The target is a phosphate ABC transporter substrate-binding protein from Pseudoalteromonas xiamenensis, possibly a single domain of it: MLLSMSPAVSAEVAVIVHPSNNVALDKAEIERIFLGKSKAFSSGETAIPTNLAAGAATRSEFEDKVLGRTSAQVNAYWAKLVFTGKGTKPKELDSDGQVTEFVAGNVGAIAYVAASSVTGNVKVVATF

The starting binder is a 112-residue nanobody: EVQLVESGGGLVQAGGSLRLSCVASGILSSSTILAWYRQPPGNERDWVATITRGNTTYADSVKGRFTVSRDNAKNTLYLQMNSLEPEDTATYYCWDTKRLIWGQGTLVTVSS

Computed backbone of the complex, before any changes:
Amino acid sequence: MLLSMSPAVSAEVAVIVHPSNNVALDKAEIERIFLGKSKAFSSGETAIPTNLAAGAATRSEFEDKVLGRTSAQVNAYWAKLVFTGKGTKPKELDSDGQVTEFVAGNVGAIAYVAASSVTGNVKVVATF
Amino acid sequence: EVQLVESGGGLVQAGGSLRLSCVASGILSSSTILAWYRQPPGNERDWVATITRGNTTYADSVKGRFTVSRDNAKNTLYLQMNSLEPEDTATYYCWDTKRLIWGQGTLVTVSS
Repeated sequence: MLLSMSPAVSAEVAVIVHPSNNVALDKAEIERIFLGKSKAFSSGETAIPTNLAAGAATRSEFEDKVLGRTSAQVNAYWAKLVFTGKGTKPKELDSDGQVTEFVAGNVGAIAYVAASSVTGNVKVVATF
Repeated sequence: EVQLVESGGGLVQAGGSLRLSCVASGILSSSTILAWYRQPPGNERDWVATITRGNTTYADSVKGRFTVSRDNAKNTLYLQMNSLEPEDTATYYCWDTKRLIWGQGTLVTVSS
């Protein structure tokens, strides 16, 4: 009997979008979207950034590698924007599976999952 | 600098099969997420398939007919295409999601 063993979990983070979303994105554009500094993709389609719940390891990796910020810094940033009425926090989902399902079903969605968790009808636009 | 070179395209009859290759000039990490895209004549590039270290995913239009695989020892990504349809006619590109680079493409024409 051959045992099926999963590959080692990568620390890398995959940024995913809906398959119909043909925009090219770099780190800076992803950062602007997730910090609420851009509300749409270059195509004009409204961007819907989606986070994992606070405390998720993959969220902390995304915040560090893509946003260049600690979780505390991201929290402080959004607290100020919300308090001053300048923005709305991205929605939060509890698992990579929920994130993938949301992205597969919503044309404007942009999110991230652990690279080892990429599944379903989504496309990866960058890894970090 | 890494280059990706696709090959294996050509003319094939509907219902036929074809295997595409994408060879990297540098070493591909086994953890690098790679993808196949295709660009039908006069249209934008569409996502076809993605391969991670331990998983493969496919666009609905090709699921069950196409299989993506990789041979890291040869720095090569493959796309096995079965049950080809005229709608599969396109230039096929491989994509490195970390380096954000494309190959030059290989043309597949599926005739009725």

The site centers on the target's K123 to T127 strand and the preceding V118 to V122 loop, with E12, P19, N22 and A115 nearby. Numbering is sequential along each chain and follows no antibody scheme. All structures and outcomes here are computational predictions, not lab measurements. Each trial mutates the template, meaning the best binder so far.

## Trial 1

Q: In the binder's CDR2, T50 grazes target V124, N55 hydrogen-bonds to the V118 backbone and T57 rests on T119. In CDR3, T97 packs against V124 and pairs backbones with T127. What follows from T to Q at position 50, N to S at 55, T to A at 57 and T to S at 97?

A: The variant ranks better and becomes the template. Q50 bonds to the target backbone at V122 and V124, S55 keeps the V118 bond, A57 meets G120, and S97 adds a second hydrogen bond to T127. Binder W95 gains contact with V125, while I33 loses A115 and E44 loses N22. The added hydrogen bonds may help, but this trial cannot divide the credit.

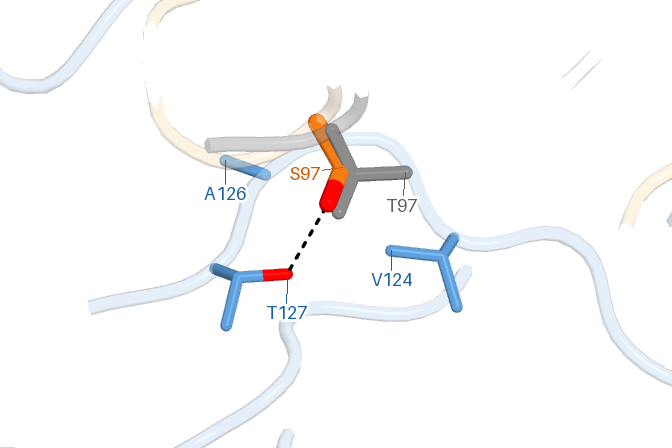
T to S at position 97 near target V124, A126 and T127, with the old side chain gray, the new one orange and target residues blue. Dashes in these pictures mark polar contacts in a single prediction; the text counts only contacts that most of the models share.

## Trial 2

Q: Binder K98, in CDR3, forms a salt bridge with target E12. What does K to H at position 98 do?

A: It ranks worse and is dropped. H98 bonds to the T127 backbone and touches F128, while binder S31 picks up E12 and I33 meets T127. These gains apparently cannot replace the salt bridge, which a shorter, mostly neutral histidine fails to keep.

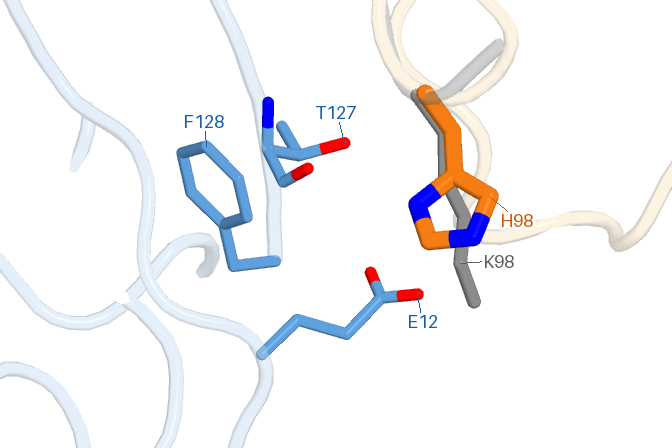
K to H at position 98, with target E12, T127 and F128.

## Trial 3

Q: Binder R53, in CDR2, has no lasting contact with the target. How does R to S at position 53 fare?

A: The calculation favors it, so it joins the template. S53 makes no consistent contact either, leaving the gain unexplained by the contacts.

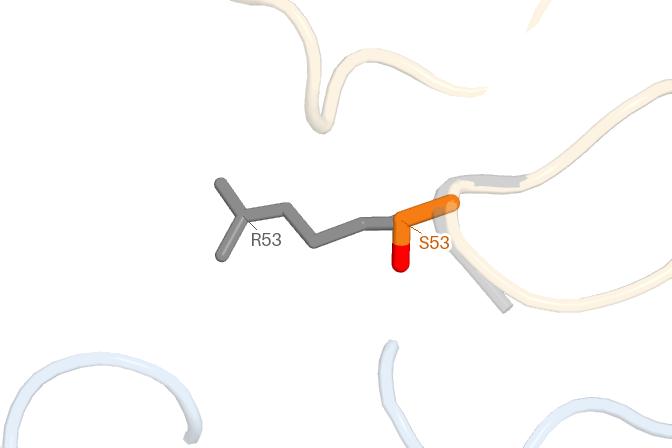
R to S at position 53, with no target residue close enough to draw.

## Trial 4

Q: Binder L100, in CDR3, lies against target A126. What comes of L to Q at position 100?

A: The mutant outperforms the template in silico and replaces it. Q100 hydrogen-bonds to the V125 backbone. An amide probably suits the strand's polar backbone better than leucine, whose side chain cannot hydrogen-bond.

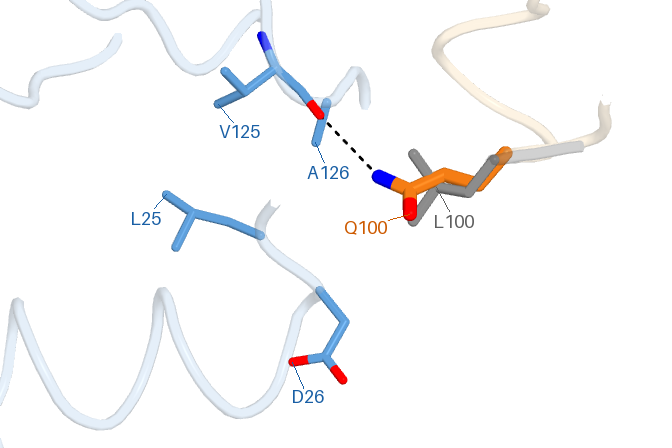
L to Q at position 100, with target L25, D26, V125 and A126.

## Trial 5

Q: Binder T52, in CDR2, sits against target V118. What is the effect of T to D at position 52?

A: It is predicted to be severely damaging and is discarded. The binder has no reliable modelled placement. A plausible cause is the cost of pressing a charged carboxylate against a hydrophobic valine.

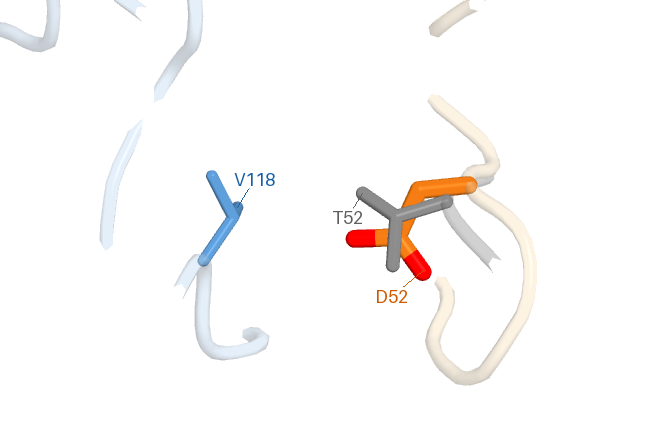
T to D at position 52, beside target V118.

## Trial 6

Q: Binder W95, in CDR3, packs against target V125. What happens with W to Y at position 95?

A: The variant ranks far worse, so W95 stays. Y95 bonds to the V125 backbone, and the binder gains contacts with A126 and F128. However, Q100 loses its V125 bond and S55 loses both V118 and T119. Tryptophan's larger ring may hold the binder in a position that supports both loops.

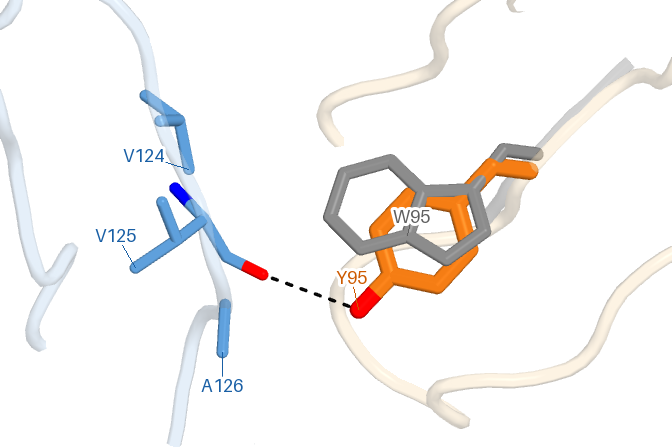
W to Y at position 95, with target V124, V125 and A126.

## Trial 7

Q: With binder W95 again resting on target V125, how does W to Q at position 95 compare?

A: The calculation strongly disfavors it, and the template stands. Q95 makes no persistent target contact. As with tyrosine, a smaller and more polar side chain seems unable to replace tryptophan's broad surface.

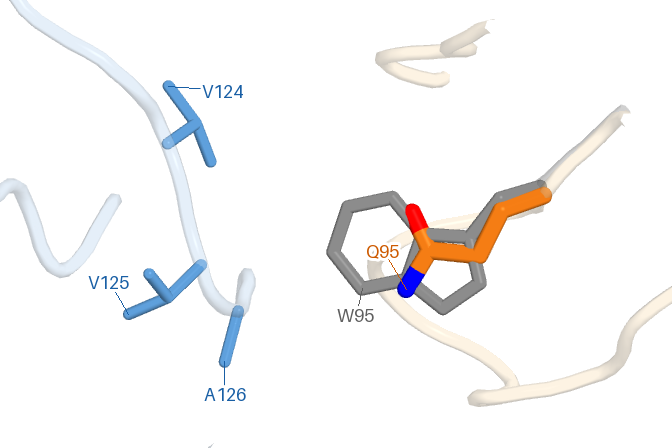
W to Q at position 95, with target V124, V125 and A126.

## Trial 8

Q: Binder Q50 bonds to target V122 and V124, T52 touches V118, A57 touches G120 and S97 bonds to T127. What results from Q to N at position 50, T to Y at 52, A to E at 57 and S to Y at 97?

A: The set underperforms badly in silico and is rejected. No dependable complex emerges. Shorter reach at 50 or added bulk at the other positions could be responsible, but their effects cannot be separated.

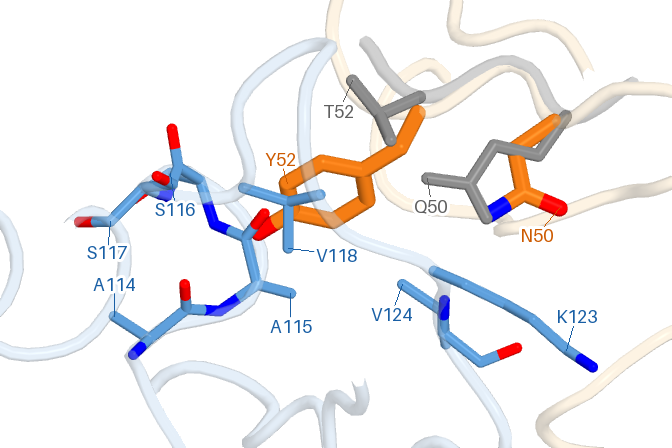
Q to N at position 50 and T to Y at 52, overlaid on the template's pose near target A115, V118, K123 and V124.

## Trial 9

Q: Binder S97 makes two kinds of hydrogen bond to target T127, one between backbones. What does S to I at position 97 bring?

A: It ranks far worse and is not kept. I97 packs against V124 and A126, but the T127 bonds vanish, as do the contacts of binder W95 and Q100 with V125. The larger, branched side chain probably pushes CDR3 out of position along the strand.

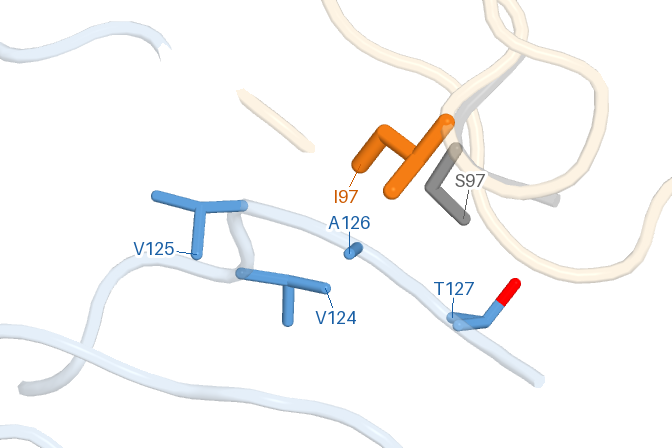
S to I at position 97, with target V124 through T127.

## Trial 10

Q: Binder Q50 bonds to target V122 and V124, S55 to V118 and S97 to T127, while A57 touches G120. How do Q to T at position 50, S to V at 55, A to S at 57 and S to T at 97 fare together?

A: They are strongly disfavored by the calculation, and none is retained. T50 only brushes V124, V55 loses the V118 bond, and Q100 loses V125. New contacts appear, including S57 with the V122 backbone, Y37 with K123 and T97 with V124 through A126, while W95 trades packing on V125 for a hydrogen bond. The lost interactions may outweigh these, though no single mutation can be blamed from this trial.

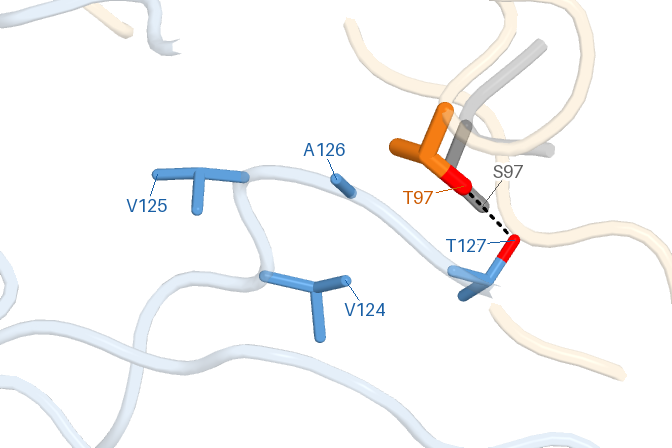
S to T at position 97, one of this trial's mutations, with target V124 through T127.

## Trial 11

Q: Binder S55 hydrogen-bonds to the backbone of target V118 and leans on T119. What about S to L at position 55?

A: The prediction is for heavy damage, so serine remains. L55 keeps the T119 contact but loses the hydrogen bond, as valine did. That bond, which the original asparagine also made, is probably this position's main contribution.

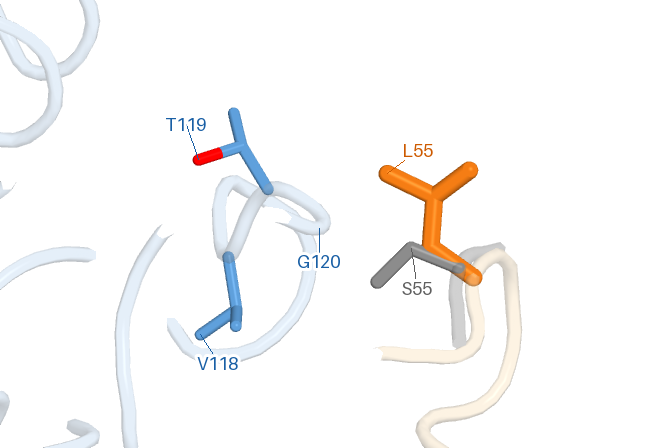
S to L at position 55, with target V118, T119 and G120.

## Trial 12

Q: Binder S97 is hydrogen-bonded to target T127. What does S to T at position 97 do on its own?

A: It ranks far worse, leaving the template unchanged. T97 keeps both T127 bonds and adds packing against V124 and A126. Yet binder W95 and Q100 lose V125, and S55 loses T119. Even one extra methyl group appears to shift the binder, echoing isoleucine and suggesting that serine contributed to the gain in trial 1.

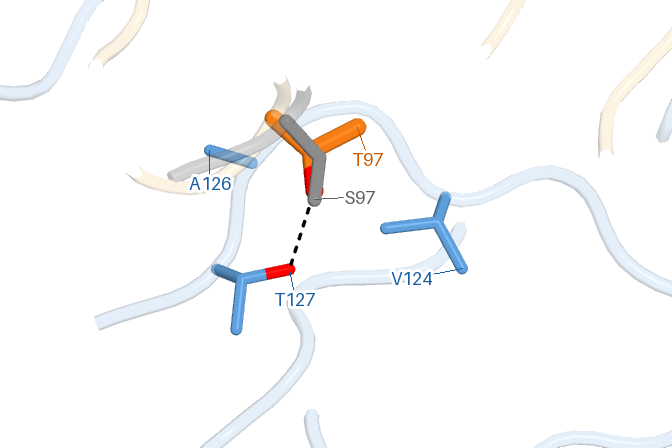
S to T at position 97, with target V124, A126 and T127.

## Trial 13

Q: Binder Q100 bonds to the backbone of target V125. Where does Q to R at position 100 lead?

A: The mutant underperforms in silico and is set aside. R100 lies against F128 and gives up the V125 bond. Leucine also lacked that bond, which suggests it is what gives glutamine the advantage.

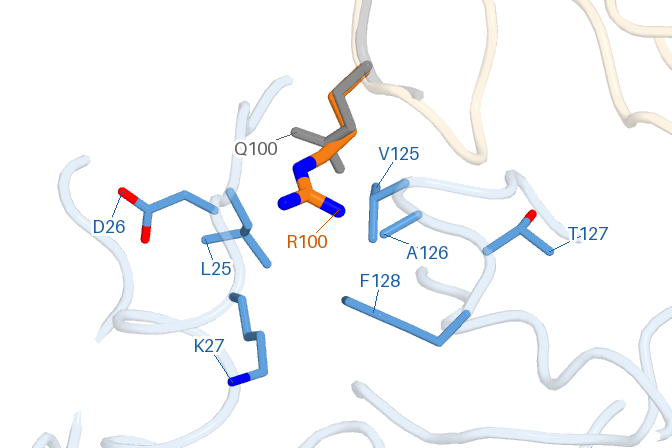
Q to R at position 100, with target L25 through K27 and V125 through F128.

## Trial 14

Q: Binder I33, in CDR1, packs against target A115 and V124. T56 skims G120, A57 rests on it and S97 bonds to T127. What follows from I to M at position 33, T to F at 56, A to G at 57 and S to G at 97?

A: The combination ranks far worse and is dropped. Its position on the target is uncertain. The glycines may loosen their loops, or the larger residues may fit poorly, but the cause is unresolved.

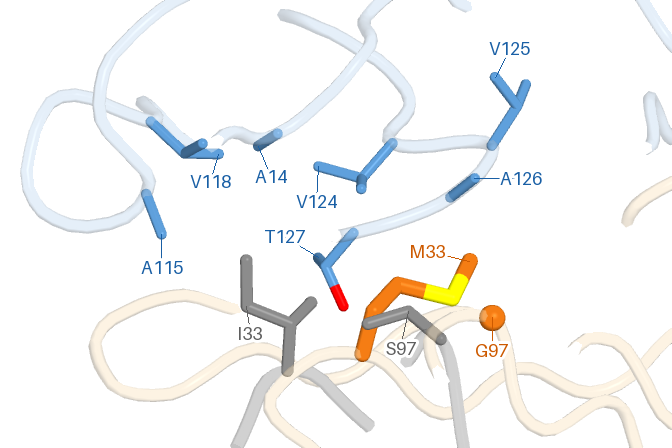
I to M at position 33 and S to G at 97, with target A115, V118, V124 and T127.

## Trial 15

Q: Binder I33 touches target A115 and V124, S55 bonds to V118, T56 grazes G120 and W95 covers V125. What comes of I to E at position 33, S to R at 55, T to N at 56 and W to A at 95?

A: Together they are predicted to be very damaging, and the template holds. No trustworthy arrangement is found. Charge beside hydrophobic residues and removal of the tryptophan ring are both plausible causes, neither isolated here.

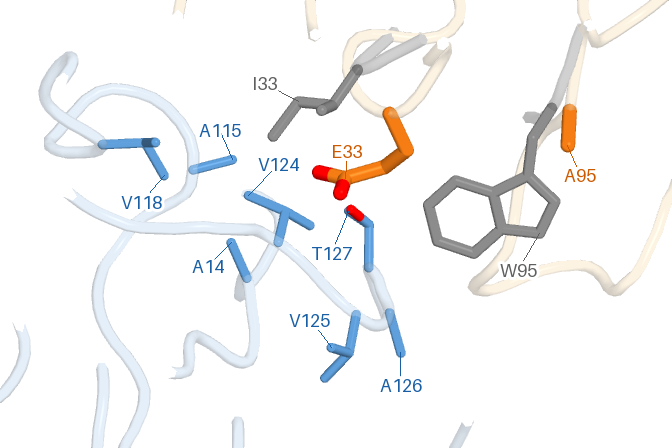
I to E at position 33 and W to A at 95, overlaid on the template's pose near target A115, V124 and V125.

## Trial 16

Q: Binder I33 contacts target A115 and V124, Q50 bonds to V122 and V124, T56 brushes G120 and S97 bonds to T127. What is the effect of I to S at position 33, Q to L at 50, T to H at 56 and S to F at 97?

A: The calculation heavily disfavors this variant, which is discarded. It cannot be placed with confidence. Leucine cannot make glutamine's side-chain hydrogen bonds, and phenylalanine may crowd the strand, but any of the mutations could contribute.

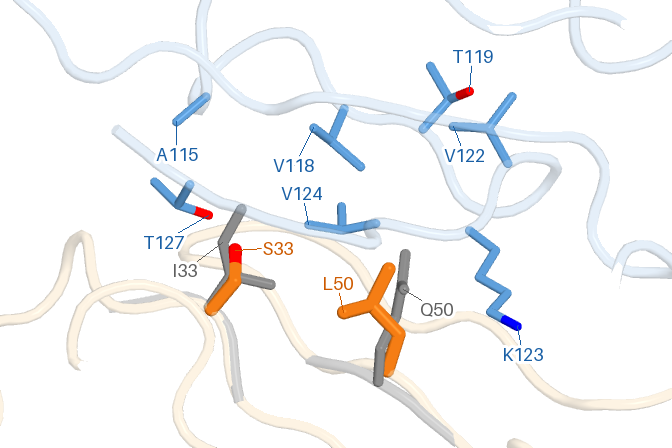
Q to L at position 50 and I to S at 33, overlaid on the template's pose near target A115, V122 and V124.

## Trial 17

Q: Binder I33 nestles against target A115 and V124. How does I to R at position 33 fare alone?

A: It underperforms by a wide margin in silico, so isoleucine stays. Again, no reliable complex is modelled. A long, charged side chain probably fits poorly on this small hydrophobic patch.

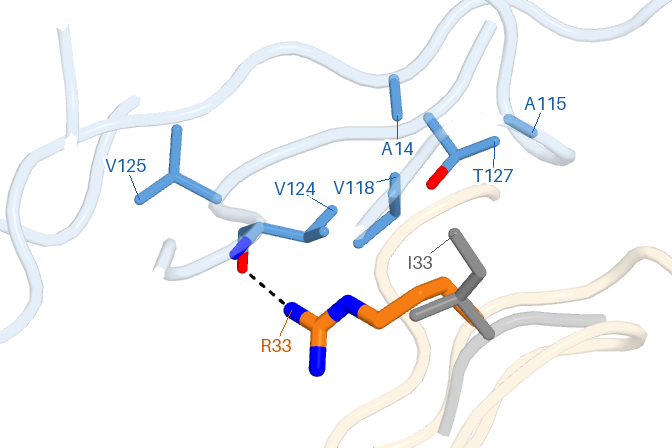
I to R at position 33, with target A14, A115, V118 and V124.

## The final design

The best design is the template from trial 4: EVQLVESGGGLVQAGGSLRLSCVASGILSSSTILAWYRQPPGNERDWVAQITSGSTAYADSVKGRFTVSRDNAKNTLYLQMNSLEPEDTATYYCWDSKRQIWGQGTLVTVSS

It carries Q50, S55, A57 and S97 from trial 1, S53 from trial 3 and Q100 from trial 4. It ranks far better than the starting binder, and its interface is predicted with confidence.

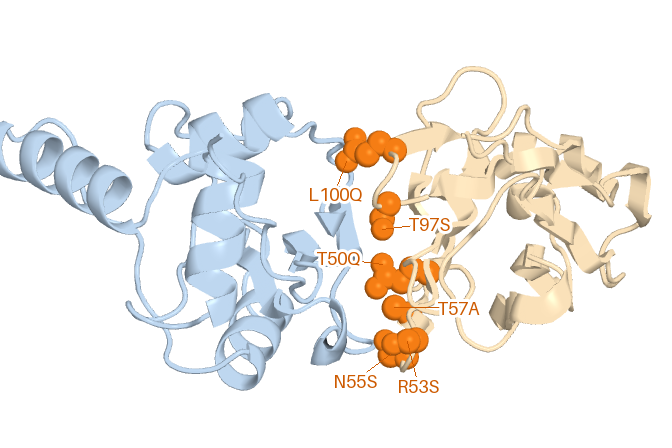
The whole final complex, with the target pale blue, the binder pale orange and side chains that differ from the start as orange spheres.

## What this target wants

The predictions favor a binder that hydrogen-bonds to the target's exposed backbone. Binder Q50 reaches V122 and V124, S55 reaches V118, S97 pairs with T127 and Q100 reaches V125. Positions 50 and 100 appear suited to glutamine's amide, 55 to a compact polar side chain, and 97 specifically to serine.

Around these bonds, the predictions favor uncharged packing from binder I33 on A115 and V124, T52 on V118 and the large W95 ring on V125, plus a positive K98 opposite E12. Framework W47 lies against P19 and K123, and R45 and D46 bond to N22, though none of these was varied. A57 on G120 was changed only in combinations, and the preference for S53 remains unexplained.

The calculations argue against charge at 33 or 52, purely hydrophobic side chains at 55, smaller ones at 95, anything larger than serine at 97, and giving up the E12 salt bridge. They repeatedly disfavor extra contacts that come at the expense of the binder's fit along the target's loop and strand.